User: A methionine sits on a loop beside a greasy helical patch in my target, the L10-interacting MYB domain-containing protein-like from Cornus florida. How does my nanobody meet this site?

Target sequence, possibly a single domain: MASQIADVEESALWSTQLERCFVDIMVEEVNKGNMPSGIFTSKCWKKIAEEFKNKTNHAYNVKQLKAKFNRLRTKHCEFSTLLNETTGFGWDAETNTVTADEETWQTYLRAHPNAKCFRKKGCENYKILGVLFNMSTATGQLHYASTQDPPNIDKE

Starting nanobody: QVQLQESGGGLVQPGGSLRLSCAASGDIYLILTMGWYRQAPGHQRELVAVKPPYGPPKYTESVKGRFTISRDNARKMVYLQMNSLKPEDTAVYYCNAEVIPRSLRSDEAYDYWGQGTQVTVSS

Co-folded model of the target and the binder:
């Protein structure tokens, strides 16, 4: 129930395009080395909020952006768990489609009710979010399994 | 265009050391894994070491304990410190980076390669 209410509010406030723009701004700060311990400083958050407003015309404040950041981290963690379970889930990263039979889903959702959103599609921006969030767990070993060599993508 | 530029190769005696450097530049949205591969004459290119953007590196067995890969994300650099070099380490060493280019609007990453730097270990 609470996750369904959060999903409606998320969809009303954050389009796919707004989410990607936020991710892009954060990636630029990561590329500059401004997220060394997996968090942004207050000064950096102010810069991120200003840039977000300039690029999107949405004046979300730092509190709203931090809340979105935390929701992205949670979604990435939940999807990583789904991908690493030995259950019978398939994921096509090109279409961002997750497959499993209904029994597999029902069994998984009893232990992981927040994963219901992945029945429709996987985690948007998954690889990029992995870079953002694995910084704070750079010593964490589970993330190596999820960040093993990416699928070999031909440049043909 | 994503470009990788290696440096630091050369001639060294057995037991010696070299440090390789590689700089990535160009059309880069995000660099994922960086690494070093090598190719000796008559052999296929083989993995030496890889470093994900965060987390521990991986090494091929023959270099564990002797080689150390490290990475500077802000400068888009990867390094290979090679100690206790042996004649069998003689090869052309290639920098590799898995990169999401900025010109694409997808999360697809591609492998890019440097031109290679020669390392020769001989007495």

Expert: Every structure and outcome here is a computed prediction, not a measurement. Numbering runs sequentially along each chain, with no antibody scheme.

In the binder's CDR1, Tyr29 lies against target Asp24, Val27 and Ile128, hydrogen-bonding to Asp24 and, through its backbone, to Asn31. Binder Leu30 and Leu32 both meet target Val131, and Leu30 also reaches Val27. CDR2's Tyr54 rests on that methionine, Met135, and framework Ala74 on target Lys32. From CDR3, Arg102 and Asp107 form salt bridges with target Glu28 and Arg20, respectively.

User: What does the binder mutation Arg102Ser do in the first round?

Expert: It ranks worse than the start, which remains the working design. Serine is short and neutral, so it cannot replace arginine's salt bridge to target Glu28. That loss is a plausible cause, though the variant has no reliable pose.

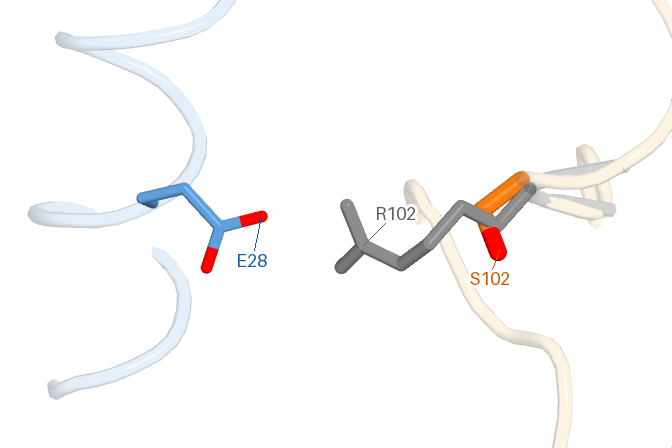
Arg102Ser near target Glu28, with the old side chain gray, the new one orange and target residues blue. In every panel, a dashed line is a polar contact in that particular model; the description keeps to bonds found in a majority of the models.

User: What about Tyr29Trp in CDR1?

Expert: It underperforms in silico. Its placement is uncertain, but tryptophan lacks tyrosine's hydroxyl for target Asp24, and its larger ring may fit poorly between Val27 and Ile128.

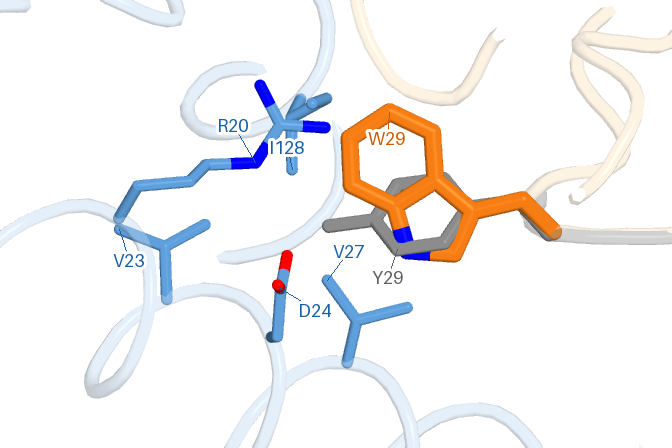
Tyr29Trp among target Asp24, Val27 and Ile128.

User: And Tyr29Phe?

Expert: This also ranks worse, with no dependable pose. Phenylalanine keeps the ring and removes only the hydroxyl, which suggests that the hydrogen bond to target Asp24 matters.

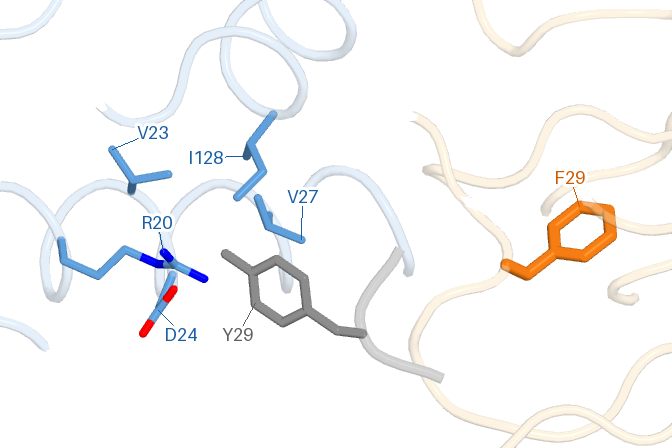
Tyr29Phe with target Asp24, Val27 and Ile128.

User: How does Leu30Asp fare next door?

Expert: It ranks below the starting design. Leucine covers target Val27 and Val131, and burying a charge against those valines is probably costly. Where the aspartate would sit is unresolved.

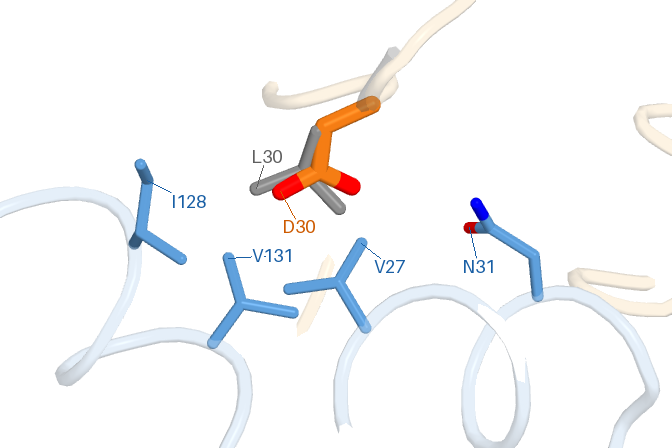
Leu30Asp near target Val27, Asn31 and Val131.

User: What happens with Tyr54Lys in CDR2?

Expert: The variant underperforms, so the start is still the working design. A flexible, charged lysine may be a poor substitute for the ring against target Met135, although there is no trustworthy pose to confirm this.

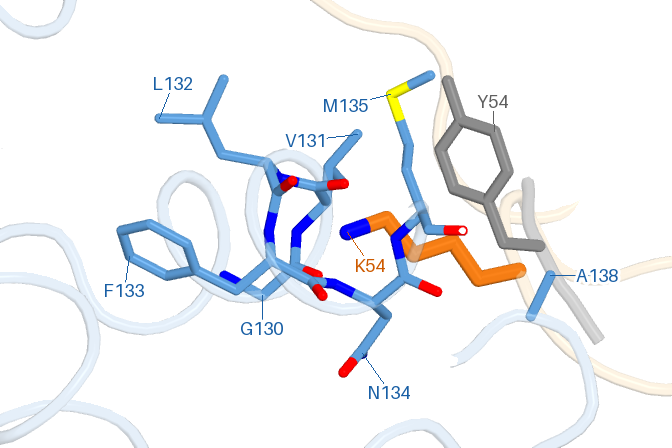
Tyr54Lys beside target Val131, Asn134 and Met135.

User: And its neighbor, Pro53His?

Expert: This ranks far better and becomes the working design. Proline has no consistent target contact, whereas histidine lies against target Val30 and Val131. The binder also shifts, bringing its Leu32 onto target Lys127 and its Ile100 onto Ile128. The histidine ring seems to cover hydrophobic surface that proline leaves unused.

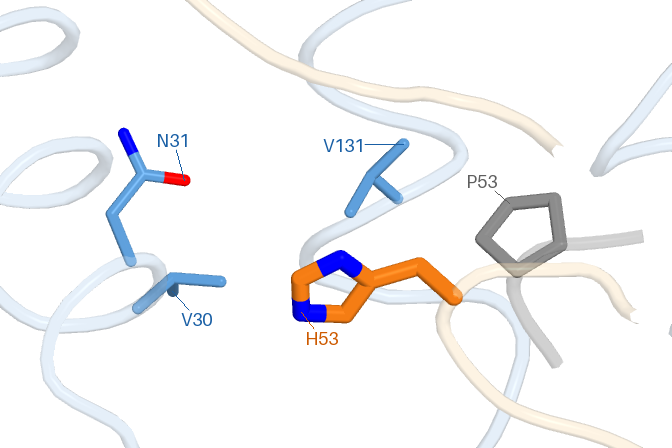
Pro53His with target Val30, Asn31 and Val131.

User: With His53 in place, what does Arg105Phe do in CDR3?

Expert: It ranks worse and is dropped. Arginine only grazes target Arg20, and phenylalanine finds no lasting partner. The pose moves, undoing the new Leu32 and Ile100 contacts and putting binder Glu108 near the like-charged target Glu94, so the cost may be indirect.

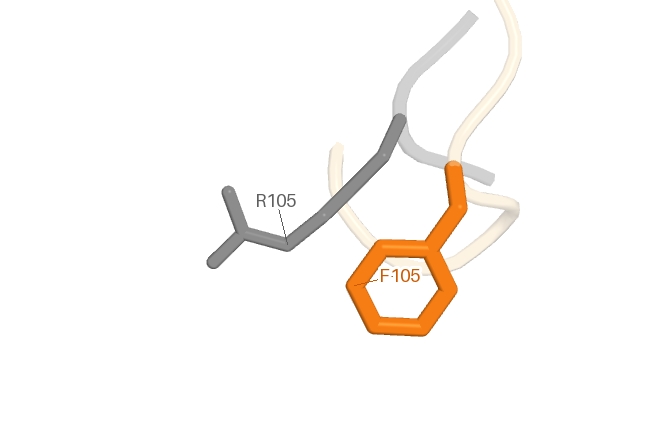
Arg105Phe, with no target residue near enough to draw.

User: How about Arg102Gln?

Expert: Glutamine underperforms the working design. The salt bridge to target Glu28 disappears and the binder shifts. Since serine also falls short here, the positive charge probably supplies something that polarity alone does not.

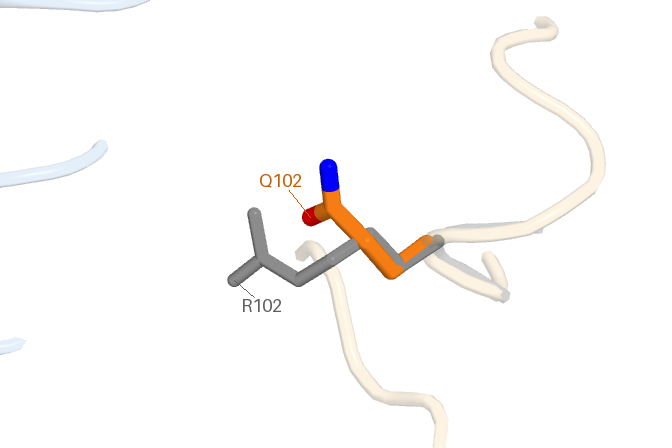
Arg102Gln, with no target residue within drawing range.

User: What does Tyr54Val give?

Expert: A worse ranking. In the working design, tyrosine contacts target Val30, Val131 and Met135 and hydrogen-bonds to the backbone of Met35. Valine merely brushes Val131 and Met135 in an altered pose, so it may be too short.

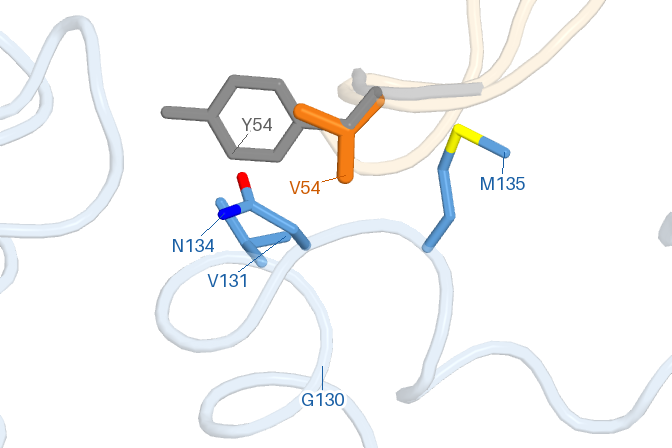
Tyr54Val near target Val131, Asn134 and Met135.

User: Back in CDR1, what about Leu30Gln?

Expert: It ranks far worse. Leucine now touches target Val27, Ile128 and Val131, while the glutamine variant cannot be placed with confidence. As with aspartate, a polar side chain appears ill suited to this patch.

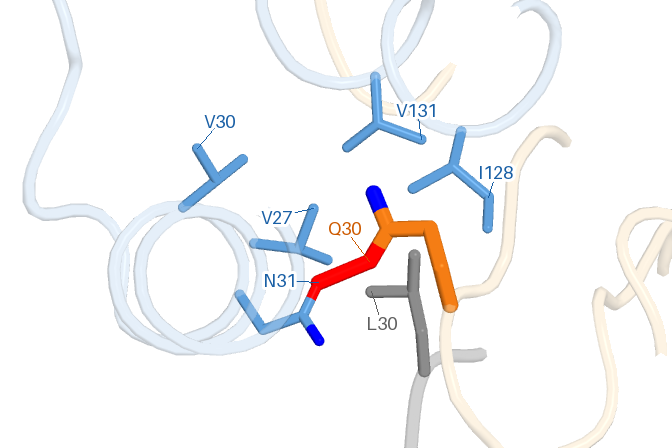
Leu30Gln among target Val27, Ile128 and Val131.

User: Suppose a round combines Pro52Val + Glu108Asp, in CDR2 and CDR3?

Expert: The pair underperforms by a wide margin. Neither original residue has a steady contact. Valine now skims target Met135 and aspartate gains a salt bridge to Lys127, but the shifted binder loses its Arg102 bridge to Glu28 and its Leu32 contact with Lys127. Those losses may outweigh the gain, and neither mutation can be blamed alone.

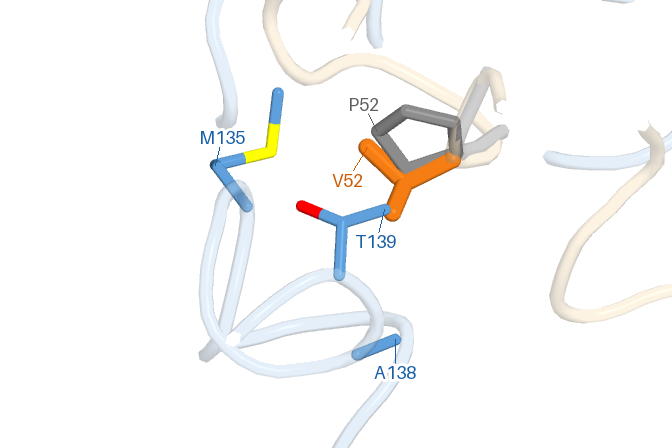
Pro52Val near target Met135, Ala138 and Thr139.

User: And Leu30Gly + Glu108Asp?

Expert: Together they outperform the working design in silico, and both carry forward. Glycine gives up leucine's packing and only grazes target Asn31 and Val131, while Asp108 has no stable partner. The binder resettles, with Leu32 on target Gly130, Pro52 on Met135 and Tyr54 on Gly38, though some contacts go, including that of His53 with Val131.

Glycine may permit this movement without burying a polar side chain, as aspartate or glutamine at position 30 might. Neither mutation is tested alone, so the credit belongs to the pair.

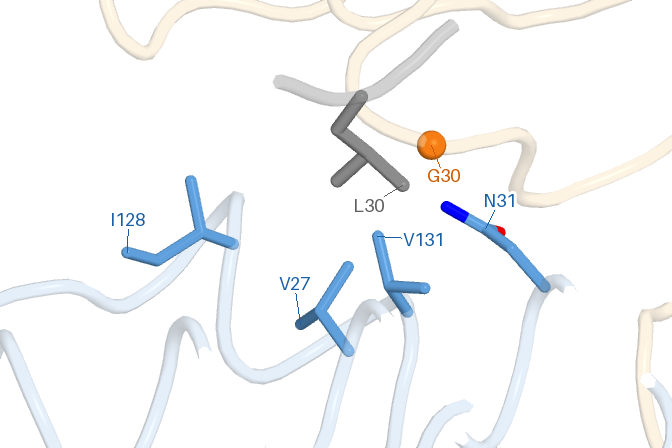
Leu30Gly with target Val27, Asn31 and Val131.

User: From there, what does Leu32Gly + Tyr110Ala do?

Expert: It ranks worse. CDR1's Leu32 rests on target Gly130 and Asn134, and CDR3's Tyr110 on Gln148, and the smaller replacements keep none of this. Binder Tyr54 also loses its hydrogen bonds, and Asp107 its bridge to target Arg20. Either truncation, or both, could be responsible.

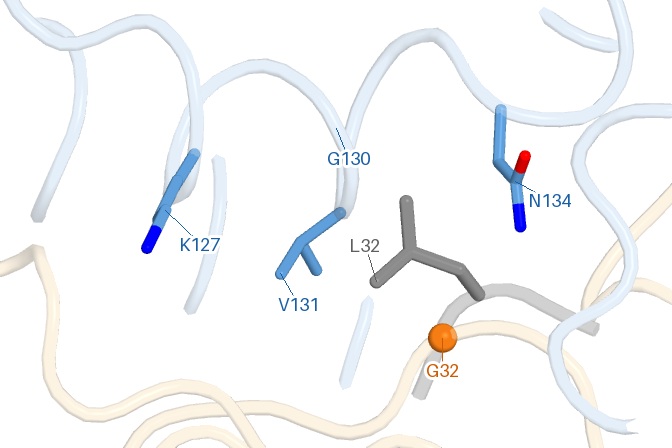
Leu32Gly beside target Gly130, Val131 and Asn134.

User: What about Ile100Leu in CDR3?

Expert: Leucine underperforms here. Both isomers lie against target Lys127 and Ile128, so the local contacts do not explain it. A backbone hydrogen bond between binder Tyr54 and target Asn134 is lost, which may contribute.

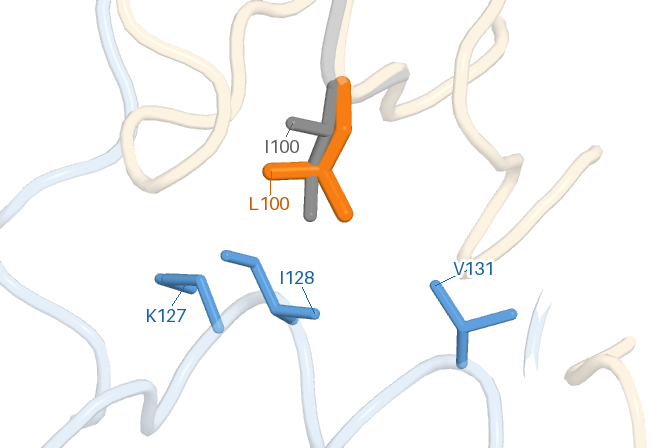
Ile100Leu with target Lys127, Ile128 and Val131.

User: And Leu104Val, in the same loop?

Expert: The ranking is essentially unchanged, and the working design keeps leucine. Neither side chain holds a consistent contact with the target, which fits the neutral result.

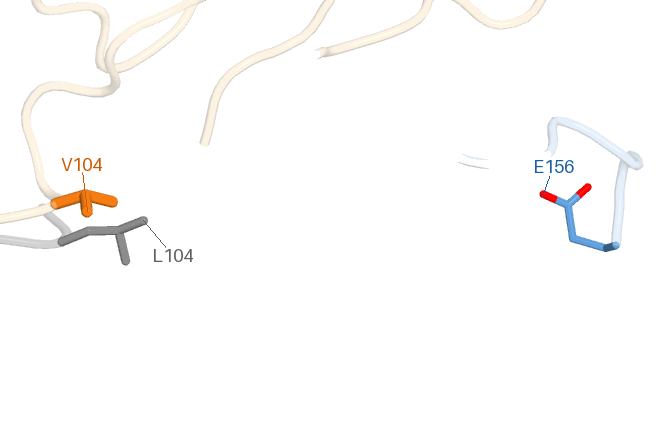
Leu104Val with target Glu156.

User: How does Tyr29Ile do?

Expert: It ranks far worse. Isoleucine keeps the backbone hydrogen bond to target Asn31 and the contact with Ile128, but loses Val27 and both the packing and the hydrogen bond at Asp24. Taken with tryptophan and phenylalanine, this suggests the site favors tyrosine's particular pairing of ring and hydroxyl.

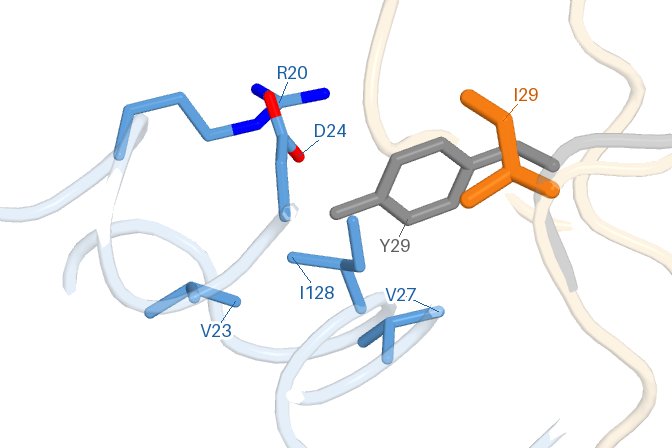
Tyr29Ile among target Asp24, Val27 and Ile128.

User: What comes of Ile100Tyr?

Expert: It underperforms heavily. Tyrosine retains the contacts with target Lys127 and Ile128, adds Val131 and hydrogen-bonds to the Lys127 backbone. However, the binder moves, pulling Leu32 off target Gly130, Pro52 off Met135 and Tyr54 off Leu132. The bulky ring seems to gain locally at the expense of the wider fit.

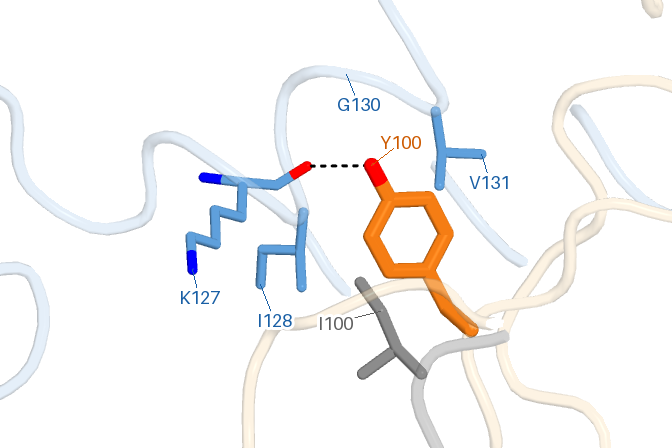
Ile100Tyr near target Lys127, Ile128 and Val131.

User: And Tyr54Ile?

Expert: It ranks better and joins the working design. Isoleucine keeps the packing on target Met135 and the backbone hydrogen bond with Asn134, while giving up Met35, Gly38 and Leu132. Binder His53 now contacts Leu132 and hydrogen-bonds to the backbones of Val131 and Leu132, although binder Glu98 loses a salt bridge to target Lys127.

Isoleucine may leave room for histidine while covering Met135 better than valine or lysine. Those two appear in earlier designs, though, so the comparison is imperfect.

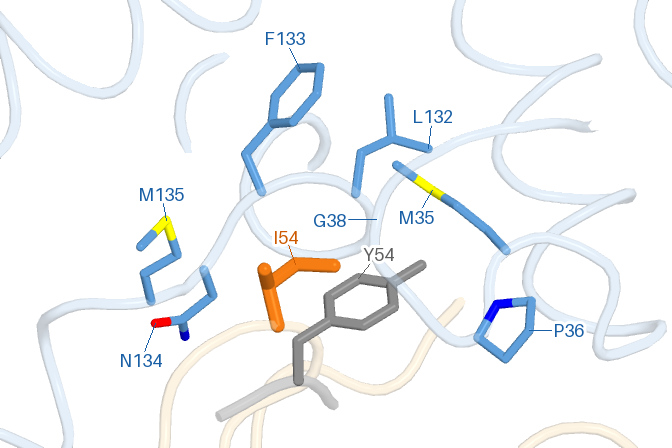
Tyr54Ile with target Met35, Leu132, Asn134 and Met135.

User: Which design ranks best overall?

Expert: The one carrying Leu30Gly + Pro53His + Tyr54Ile + Glu108Asp. It ranks far better than the start, and its predicted interface is confident.

Final nanobody: QVQLQESGGGLVQPGGSLRLSCAASGDIYGILTMGWYRQAPGHQRELVAVKPHIGPPKYTESVKGRFTISRDNARKMVYLQMNSLKPEDTAVYYCNAEVIPRSLRSDDAYDYWGQGTQVTVSS

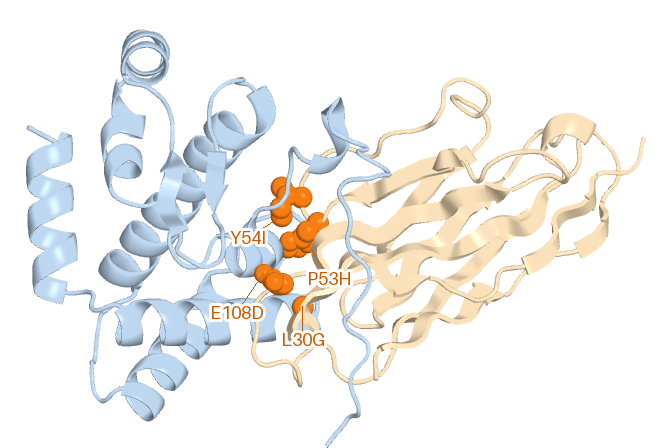
The whole final complex, with the target pale blue, the binder pale orange and side chains that differ from the start as orange spheres.

User: So what does this target want from a binder?

Expert: The predictions favor a largely hydrophobic core with well-placed hydrogen bonds. Binder Tyr29 supplies a ring for target Val27 and Ile128 and a hydroxyl for Asp24. His53 supplies a polar ring that lies against target Val30, Met35 and Leu132 and bonds to nearby backbone. Medium-sized aliphatic side chains complete the core: Ile54 on target Met135, Leu32 on Gly130 and Val131, and Ile100 on Lys127 and Ile128.

Around it, they favor complementary charges, with binder Arg102 facing Glu28 and Asp107 facing Arg20. Framework Tyr37 also meets target Tyr144, and Leu47 and Val50 meet Leu142, though no round mutates these positions or Asp107.

They disfavor polar side chains at binder position 30, where glycine is accepted alongside Asp108, as well as neutral replacements for Arg102 and substitutes for Tyr29. Lysine or valine at 54 and leucine or tyrosine at 100 also rank lower, and an added local contact is no reason to keep a mutation that disturbs the rest of the modelled interface.